Engineer: The target is a cyclic nucleotide-binding domain-containing protein from Spirochaetota.

Target sequence: MSKITEDFIKFGFEGESGLTAEFIQKYSIKFPKNKIVFHEGERSSDVYYILEGSVFVTKKMHDTYKVLTYLEKGDIFGEMGVLEETIRSATIITREDSTFLKFTKEEFKEILKIHPRWIDKIIQDMSERIIKMIQKL

Starting minibinder: QGFSFSAAFNFKPDEEELKLPLAEQFRRSYARIVTFQAFLRALKEELPGPERRIIDRYLRQLDELKRIIEEALAQLQ

Here is the predicted structure of the unmutated complex.
């Protein structure tokens, strides 16, 4: 298990107070606003965790790009590599200045096996969305 | 083959989805849950026995969300 993975498991899902400034400075990757993180069709499998900022998830539609959604602090993208797909299915573009942690596919699988907080977050987000829609009945 | 699983696993709707009829929004949420359950079943096959119980708990939670959506869709008919 890599040092970054060990430290992320220990600190990363407990919020910003769980990550020291020293850890963030040493392991984080920064992108300015409007930068492509990876392209649709690219052969890569790294998984990204958003520490700060936000990204657009986009898809090419004829002569334009369509924004499918955006992701923000605490979200994960590029996780399709867990399902052994190596071709990116969307272009990820930073919506604002952003800071990420980058994991290999293998590192991300280790995180999921030991610390399933990413799965908890997805289920929580699903529940919150459904509750909001129920409130509109 | 052009759909994105990243969007399926992120449950935040885009602005065009928010404009859809509420029933269609429920149907899309249901489909996302089904897709995520398929991902979890695949992940479960890579886990040792004790950790599989954790995934089974998640699958049951997702089944409950699906049931809630089914009830909401029945009301919207």
């Amino acid at each position: 298990m890599s040092k970054i993975t060990e430290d992320f498991i220990k600190f990363g899902f407990e919020g910003e107070s769980g990550l020291t400034a020293e850890f963030i400075q040493k392991y984080s990757i920064k992108f300015p606003k409007n930068k492509i993180v990876f392209h649709e069709g690219e052969r890569s499998s790294d998984v990204y965790y958003i520490l700060e900022g936000s990204v657009f998830v986009t898809k090419k539609m004829h002569d334009t790009y369509k924004v499918l959604t955006y992701l923000e602090k605490g979200d994960i993208f590029g996780e399709m590599g867990v399902l052994e797909e190596t071709i990116r299915s969307a272009t990820i573009i930073t919506r604002e200045d952003s800071t990420f942690l980058k994991f290999t596919k293998e590192e991300f699988k280790e995180i999921l096996k030991i610390h399933p907080r990413w799965i908890d977050k997805i289920i929580q987000d699903m529940s919150e969305r459904i509750i909001k829609m129920i409130q509109k009945l | 083959q052009g759909f994105s699983f990243s969007a399926a696993f992120n449950f935040k709707p885009d602005e065009e989805e928010l404009k859809l009829p509420l029933a269609e929004q429920f149907r899309r949420s249901y489909a996302r849950i089904v897709t995520f359950q398929a991902f979890l079943r695949a992940l479960k096959e890579e886990l040792p026995g004790p950790e599989r119980r954790i995934i089974d708990r998640y699958l049951r939670q997702l089944d409950e969300l699906k049931r809630i959506i089914e009830e909401a869709l029945a009301q919207l008919q």

Analyst: All structures and binding effects here come from computation, not measurement.

Engineer: Is the binder with F36W+F39M+L65E predicted to bind better, worse or the same as the starting design?

Analyst: Worse, so the start remains the running best. In the start, binder F36 rests on target I119, I122 and M126, F39 on V82 and L83, and L65 on S127 and I130. The variant has no reliable pose. Reshaping two hydrophobic contacts while charging a third plausibly disrupts the fit.

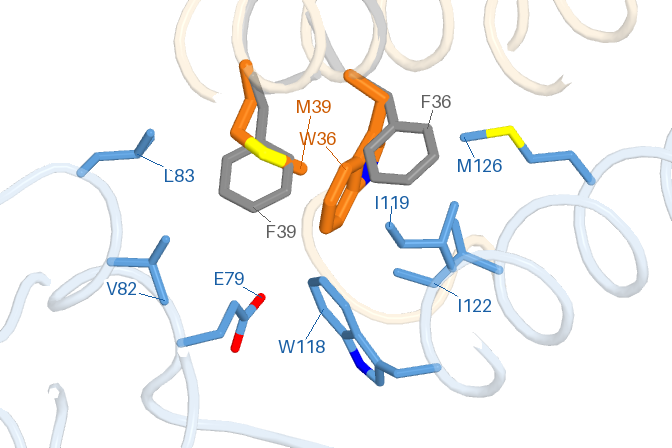
F36W and F39M overlaid on the earlier pose near target V82, L83, I119 and M126, with old side chains gray, new ones orange and target residues blue. Throughout, dashed lines are the polar contacts of just the one model drawn; some don't hold up in repeat predictions, and the text doesn't count them.

Engineer: True or false: D14T+A38E+L47A is predicted to bind less tightly than the running best.

Analyst: False; it binds more tightly in the model and becomes the running best. Binder loop residue 14 goes from grazing target L68 to packing against it, perhaps helped by threonine's methyl group. Position 38 has no steady contact either way, and A47 gives up target K113. The credit can't be divided.

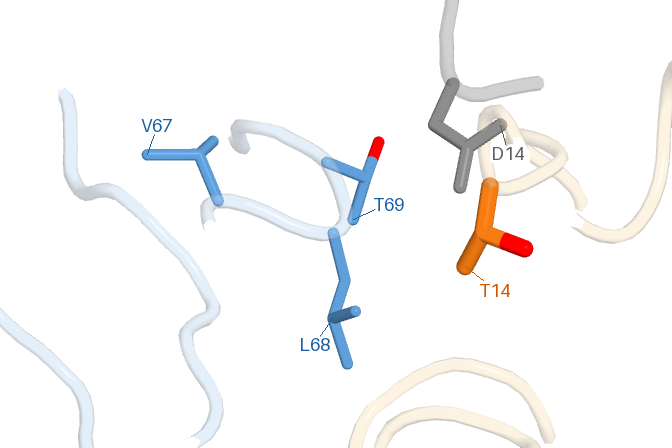
D14T beside target V67, L68 and T69.

Engineer: Is T14D+L18E+Q75R worth pursuing for binding?

Analyst: Not for binding; the prediction is about unchanged, so it isn't kept. Binder R75 leans more on target L137, while E18 only brushes R129. The restored D14 also packs on target L68, which weakens the case for threonine's methyl group.

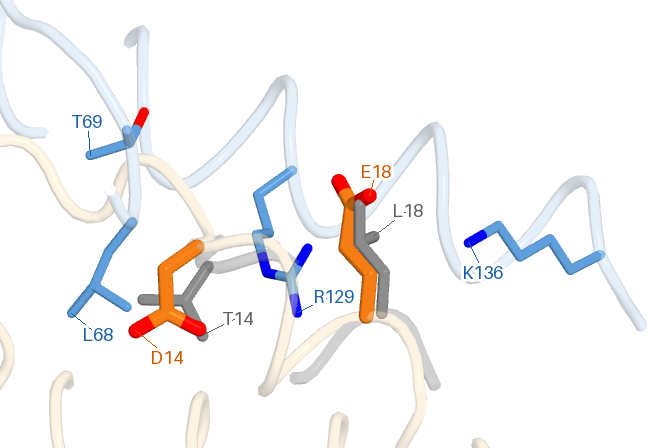
T14D and L18E near target L68, T69, R129 and K136.

Engineer: With F9H, does the binder become less sticky toward the target?

Analyst: No, it is predicted to be stickier, and this is the new running best. Binder F9, in the first helix, lay against target F108 and I122, whereas H9 hardly reaches Q124. That doesn't explain a gain, but the pose shifts, so removing the hydrophobic ring may favor a better overall placement.

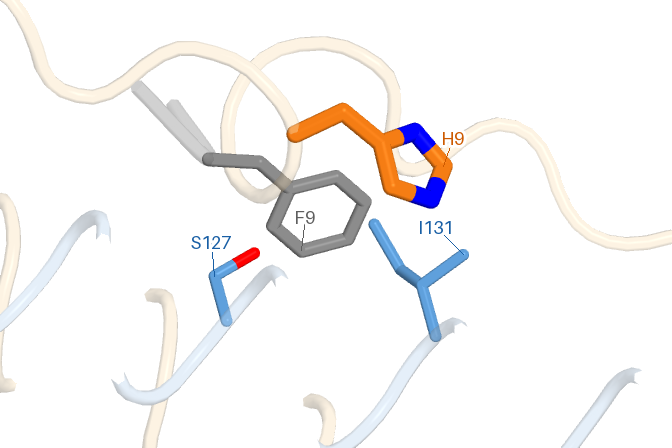
F9H near target S127 and I131, with the old binder overlaid on the new pose.

Engineer: Does F11I+E51M+A72V hold on to the target more tightly?

Analyst: Seemingly not; its predicted grip probably loosens, and the running best stays. Binder I11 keeps target I123 but trades S127 for Q124, M51 keeps M133 but trades L137 for I134, and V72 stays on K113. The pose moves, and no contact clearly explains the result.

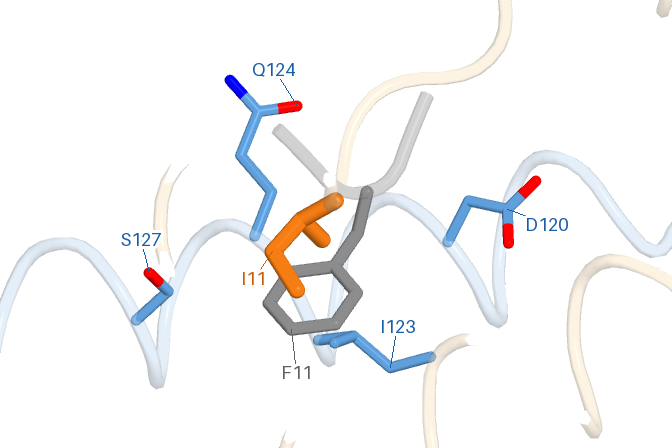
F11I among target D120, I123, Q124 and S127.

Engineer: How does Y58K+E64R compare with the running best: better, worse or the same?

Analyst: Far worse in the prediction, so it is dropped. Both sit in the binder's fourth helix. Y58 covered target M126 and I130; in a shifted pose, K58 lies by I119 and I123 and pairs with D120. R64 loses the contact E64 had with target L83. The salt bridge apparently can't repay the lost packing.

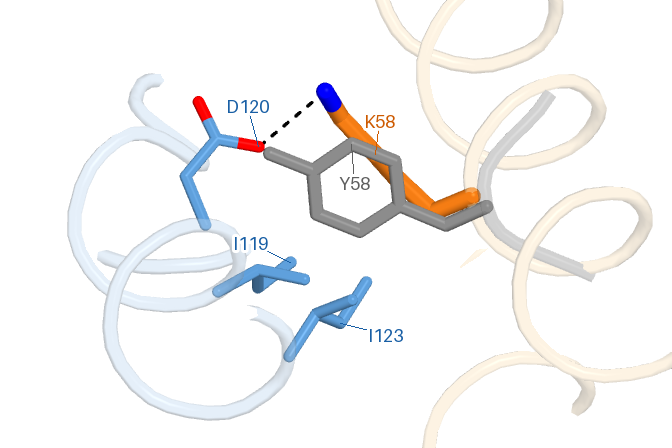
Y58K near target I119, D120 and I123, with the old binder overlaid on the new pose.

Engineer: True or false: H9F+S29E+Y58K is expected to bind less tightly.

Analyst: True, its modelled binding is weaker, and it is set aside. Binder F9 finds no steady partner, E29 exchanges serine's hydrogen bond to target D120 for a salt bridge with R129, and K58 again abandons M126 and I130. The shifted pose also puts binder R32 near the like-charged target R129. Lysine at 58 is a recurring suspect, though never isolated.

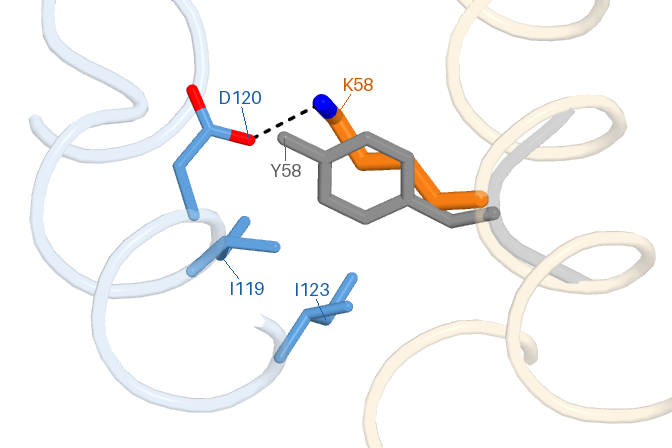
Y58K beside target I119, D120 and I123, with the old binder laid onto the new pose.

Engineer: Is P13F+L22P+F26R worth pursuing?

Analyst: No, it is predicted to bind far worse. Binder F26, in the third helix, nestles among target L112, K113, I114, P116 and I119. R26 hydrogen-bonds to the backbone there but loses much of that packing. Binder P22 loses target P116 and may distort its own helix, while F13 stays on D120. This patch seems to prefer hydrophobic side chains.

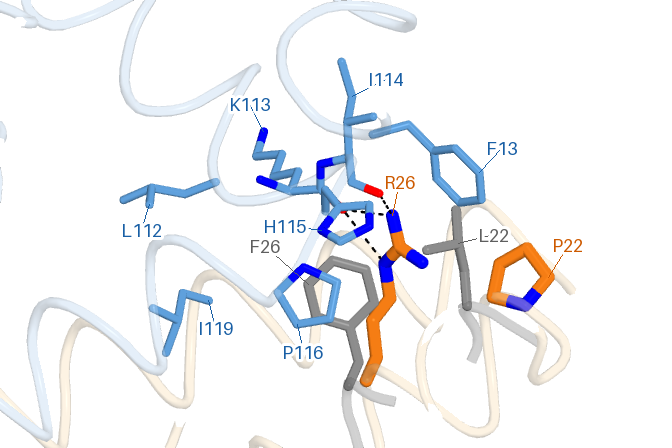
F26R and L22P near target L112, K113, I114, P116 and I119.

Engineer: Does L18V+L62M+A72W make the binder less sticky?

Analyst: Yes, far less by prediction, so the running best stands. Binder V18 nearly loses target R117, and M62 keeps M126. W72 adds packing on target I114 and a hydrogen bond to the K113 backbone, but the pose shifts. Tryptophan may be too bulky where alanine fitted.

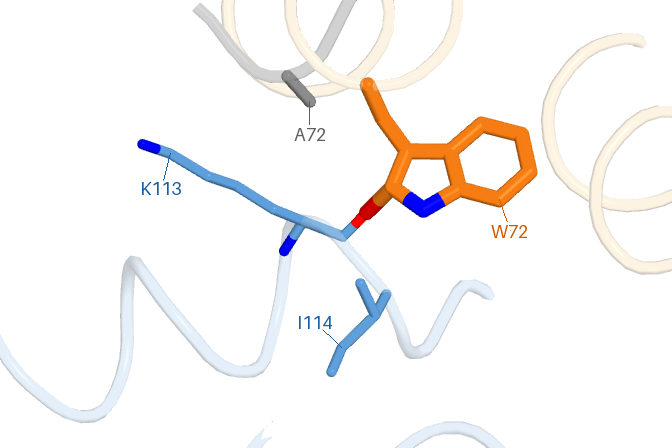
A72W against target K113 and I114.

Engineer: Does L18D+R57Y+Y58W grip more tightly?

Analyst: Seemingly not; the computed grip stays similar, and it isn't adopted. With a shift in pose, binder D18 gains a salt bridge to target R117, while Y57 forfeits arginine's bridge to E85. W58 keeps target M126 and I130 and adds R129 and M133, suggesting that another aromatic ring suits this surface.

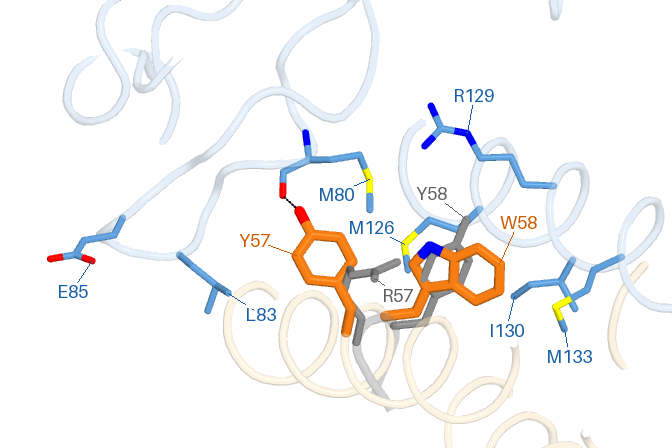
Y58W and R57Y near target M80, E85, M126, R129, I130 and M133.

Engineer: Is L40F+I55F better, worse or the same for binding?

Analyst: About the same in the model, so the running best is unchanged. The pose shifts, taking binder residue 40 from target I130 to I119 and I123, and residue 55 from M133 to K113 and P116. One set of largely hydrophobic contacts seems to substitute for another.

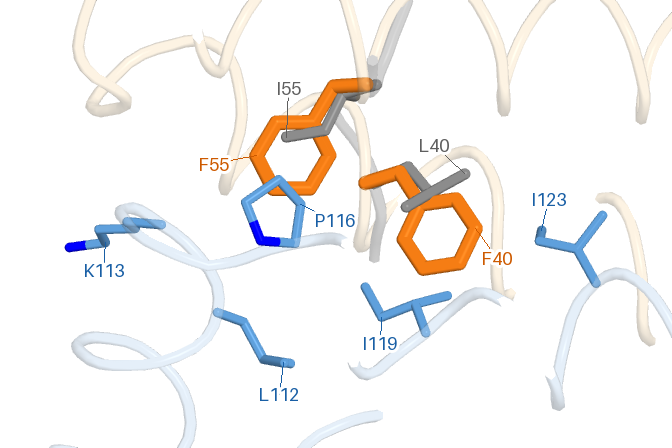
I55F and L40F near target K113, P116, I119 and I123, with the old binder overlaid on the new pose.

Engineer: True or false: S6F+E51Q is predicted to bind less tightly.

Analyst: False; modelled binding tightens, making it the running best. Binder position 6 has no steady target contact before or after, and Q51 sits on target M133 and L137 as E51 did. The pose shifts, but these contacts don't account for the gain.

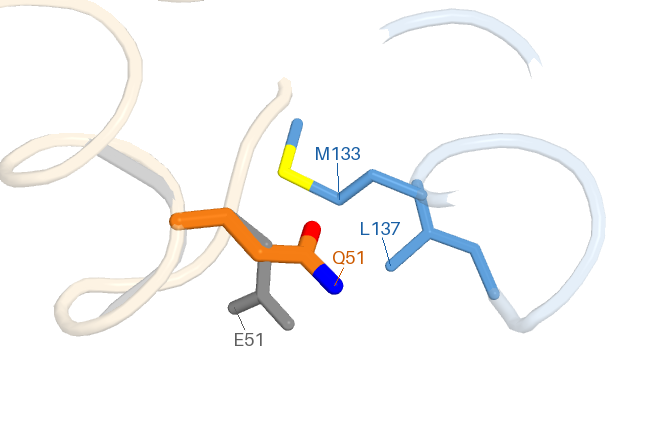
E51Q beside target M133 and L137.

Engineer: Is I69Y worth pursuing for binding?

Analyst: No, predicted binding is far worse, and this mutation acts alone. Binder Y69 still touches target I119, but binder F26 loses target L112 and I119, and binder E71 loses K113. The larger ring likely crowds a snug region and pries its neighbors away, so isoleucine stays.

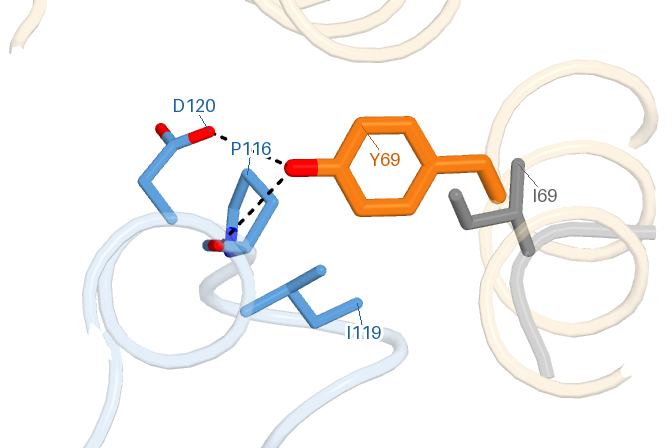
I69Y near target P116, I119 and D120.

Engineer: With L43F+Q51E, is the binder less sticky?

Analyst: No, it is about equally sticky in the prediction, and isn't carried forward. Binder F43 spreads from target I134 onto M133 and L137, while binder I55 loses M133, possibly an even trade. E51 keeps glutamine's contacts, hinting that a neutral residue isn't essential there.

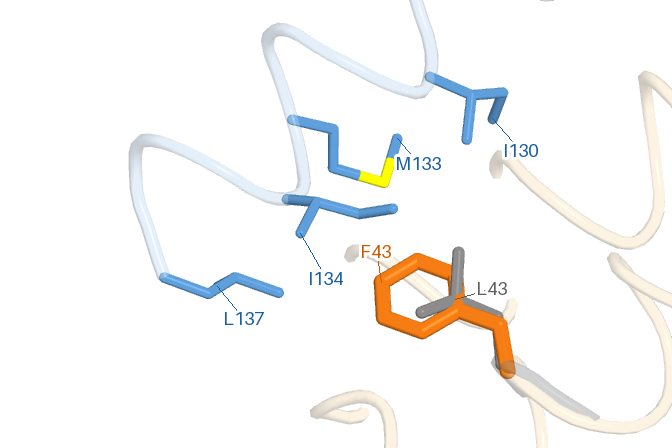
L43F among target I130, M133, I134 and L137.

Engineer: Does L18E+S29E hold on more tightly?

Analyst: Seemingly not; its predicted grip loosens greatly, so it is discarded. The binder adopts a different pose, with E18 off target R117 and E29 paired with R129. Binder S29 had hydrogen-bonded to target D120, and a glutamate there would face a like charge, which may drive the move.

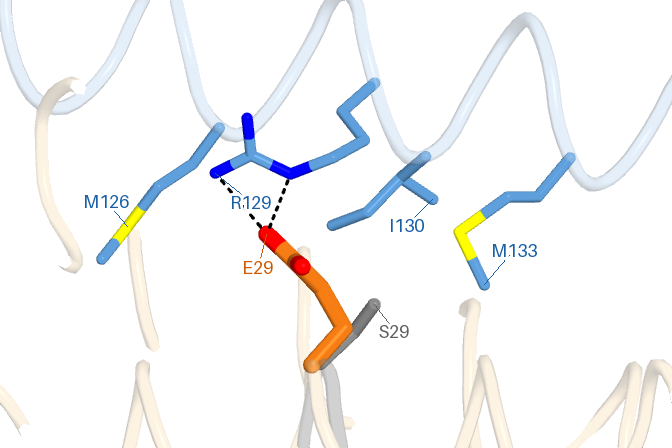
S29E near target M126, R129, I130 and M133, with the old binder overlaid on the new pose.

Engineer: Is S4H+F26V+L40Q better, worse or the same as the running best?

Analyst: Worse, by prediction, and it isn't kept. Binder H4 loses target I131, and Q40 puts a polar group against I130. V26 retains only target P116 from the patch that phenylalanine filled. Position 26 appears to need size as well as hydrophobicity, though all three mutations may contribute.

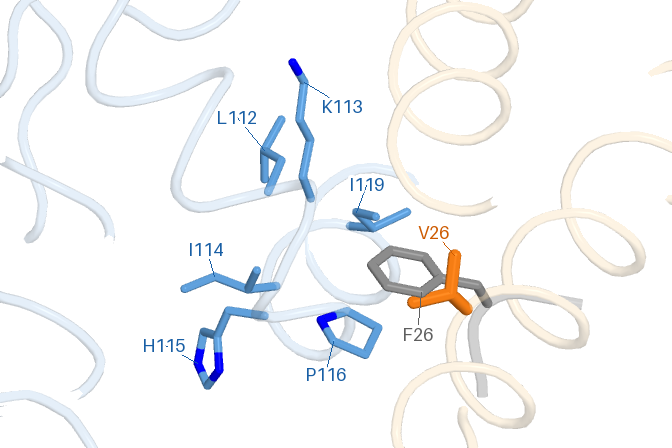
F26V beside target L112, K113, I114, P116 and I119.

Engineer: True or false: R32I+I33V+I55M is expected to bind less tightly.

Analyst: True, far less tightly in the model, so the running best holds. Binder R32's salt bridge to target D120 disappears, as does the packing of I33 on I123 and I55 on M133. In a different pose, the replacements only skim the target. The original residues plausibly help hold the helices in register.

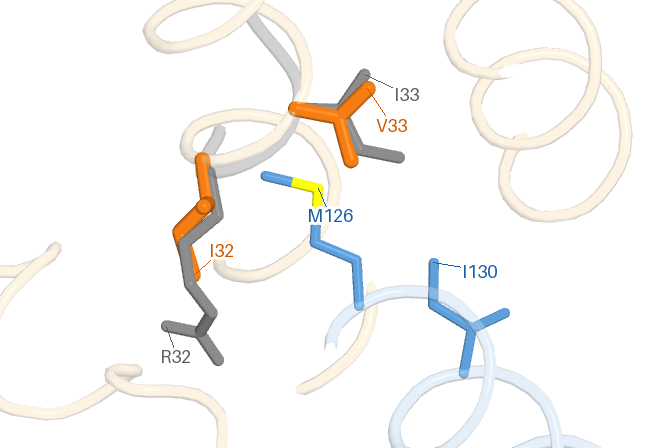
I33V and R32I near target M126 and I130, with the old binder overlaid on the new pose.

Engineer: Is F11L worth pursuing?

Analyst: Not for binding; the prediction barely changes, so phenylalanine stays. Binder L11 keeps target I123 and loses S127, suggesting that this loop position doesn't need an aromatic ring.

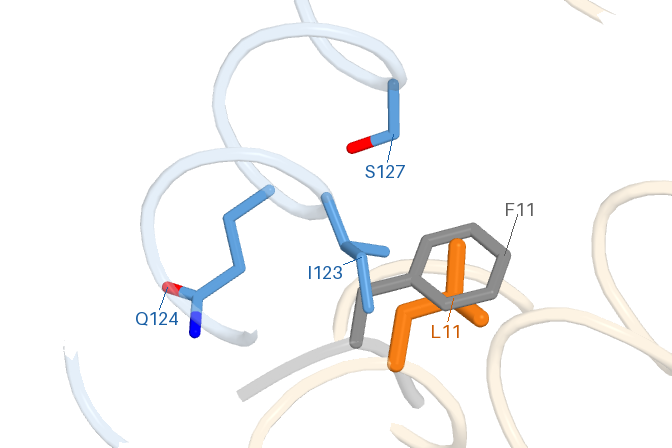
F11L near target I123, Q124 and S127.

Engineer: Which design is best overall?

Analyst: The one carrying S6F+F9H+D14T+A38E+L47A+E51Q. It is predicted to bind far better than the start, with a confidently modelled interface.

Final sequence: QGFSFFAAHNFKPTEEELKLPLAEQFRRSYARIVTFQEFLRALKEEAPGPQRRIIDRYLRQLDELKRIIEEALAQLQ

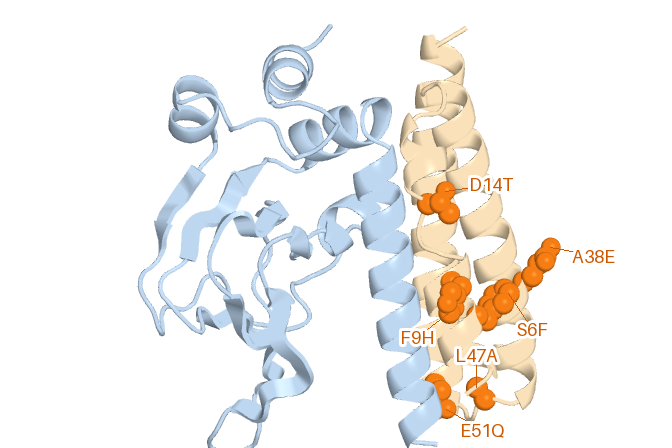
The final complex, with the target pale blue, the binder pale orange and side chains that differ from the start as orange spheres.

Engineer: What does this target want from a binder?

Analyst: The predictions favor hydrophobic coverage of its helical face, mainly by the binder's third and fourth helices. That means a large ring at binder 26 for the target patch from L112 to I119, and tyrosine or possibly tryptophan at 58 over M126 and I130. Binder I33, F36, L40, L43 and I55 cover the target from I123 to I134, and compact I69 fits against I119.

Polar partners complete the modelled interface: binder S29 and R32 for target D120, R60 for E84, and E64 and E71 for K109 and K113. Histidine is favored over phenylalanine at binder 9, apparently through the pose.

The predictions argue against tyrosine at binder 69. Less certainly, since these came with other mutations, they disfavor arginine or valine at 26, glutamate at 29, lysine at 58 and tryptophan at 72. They also caution against trading hydrophobic packing for a new salt bridge or hydrogen bond.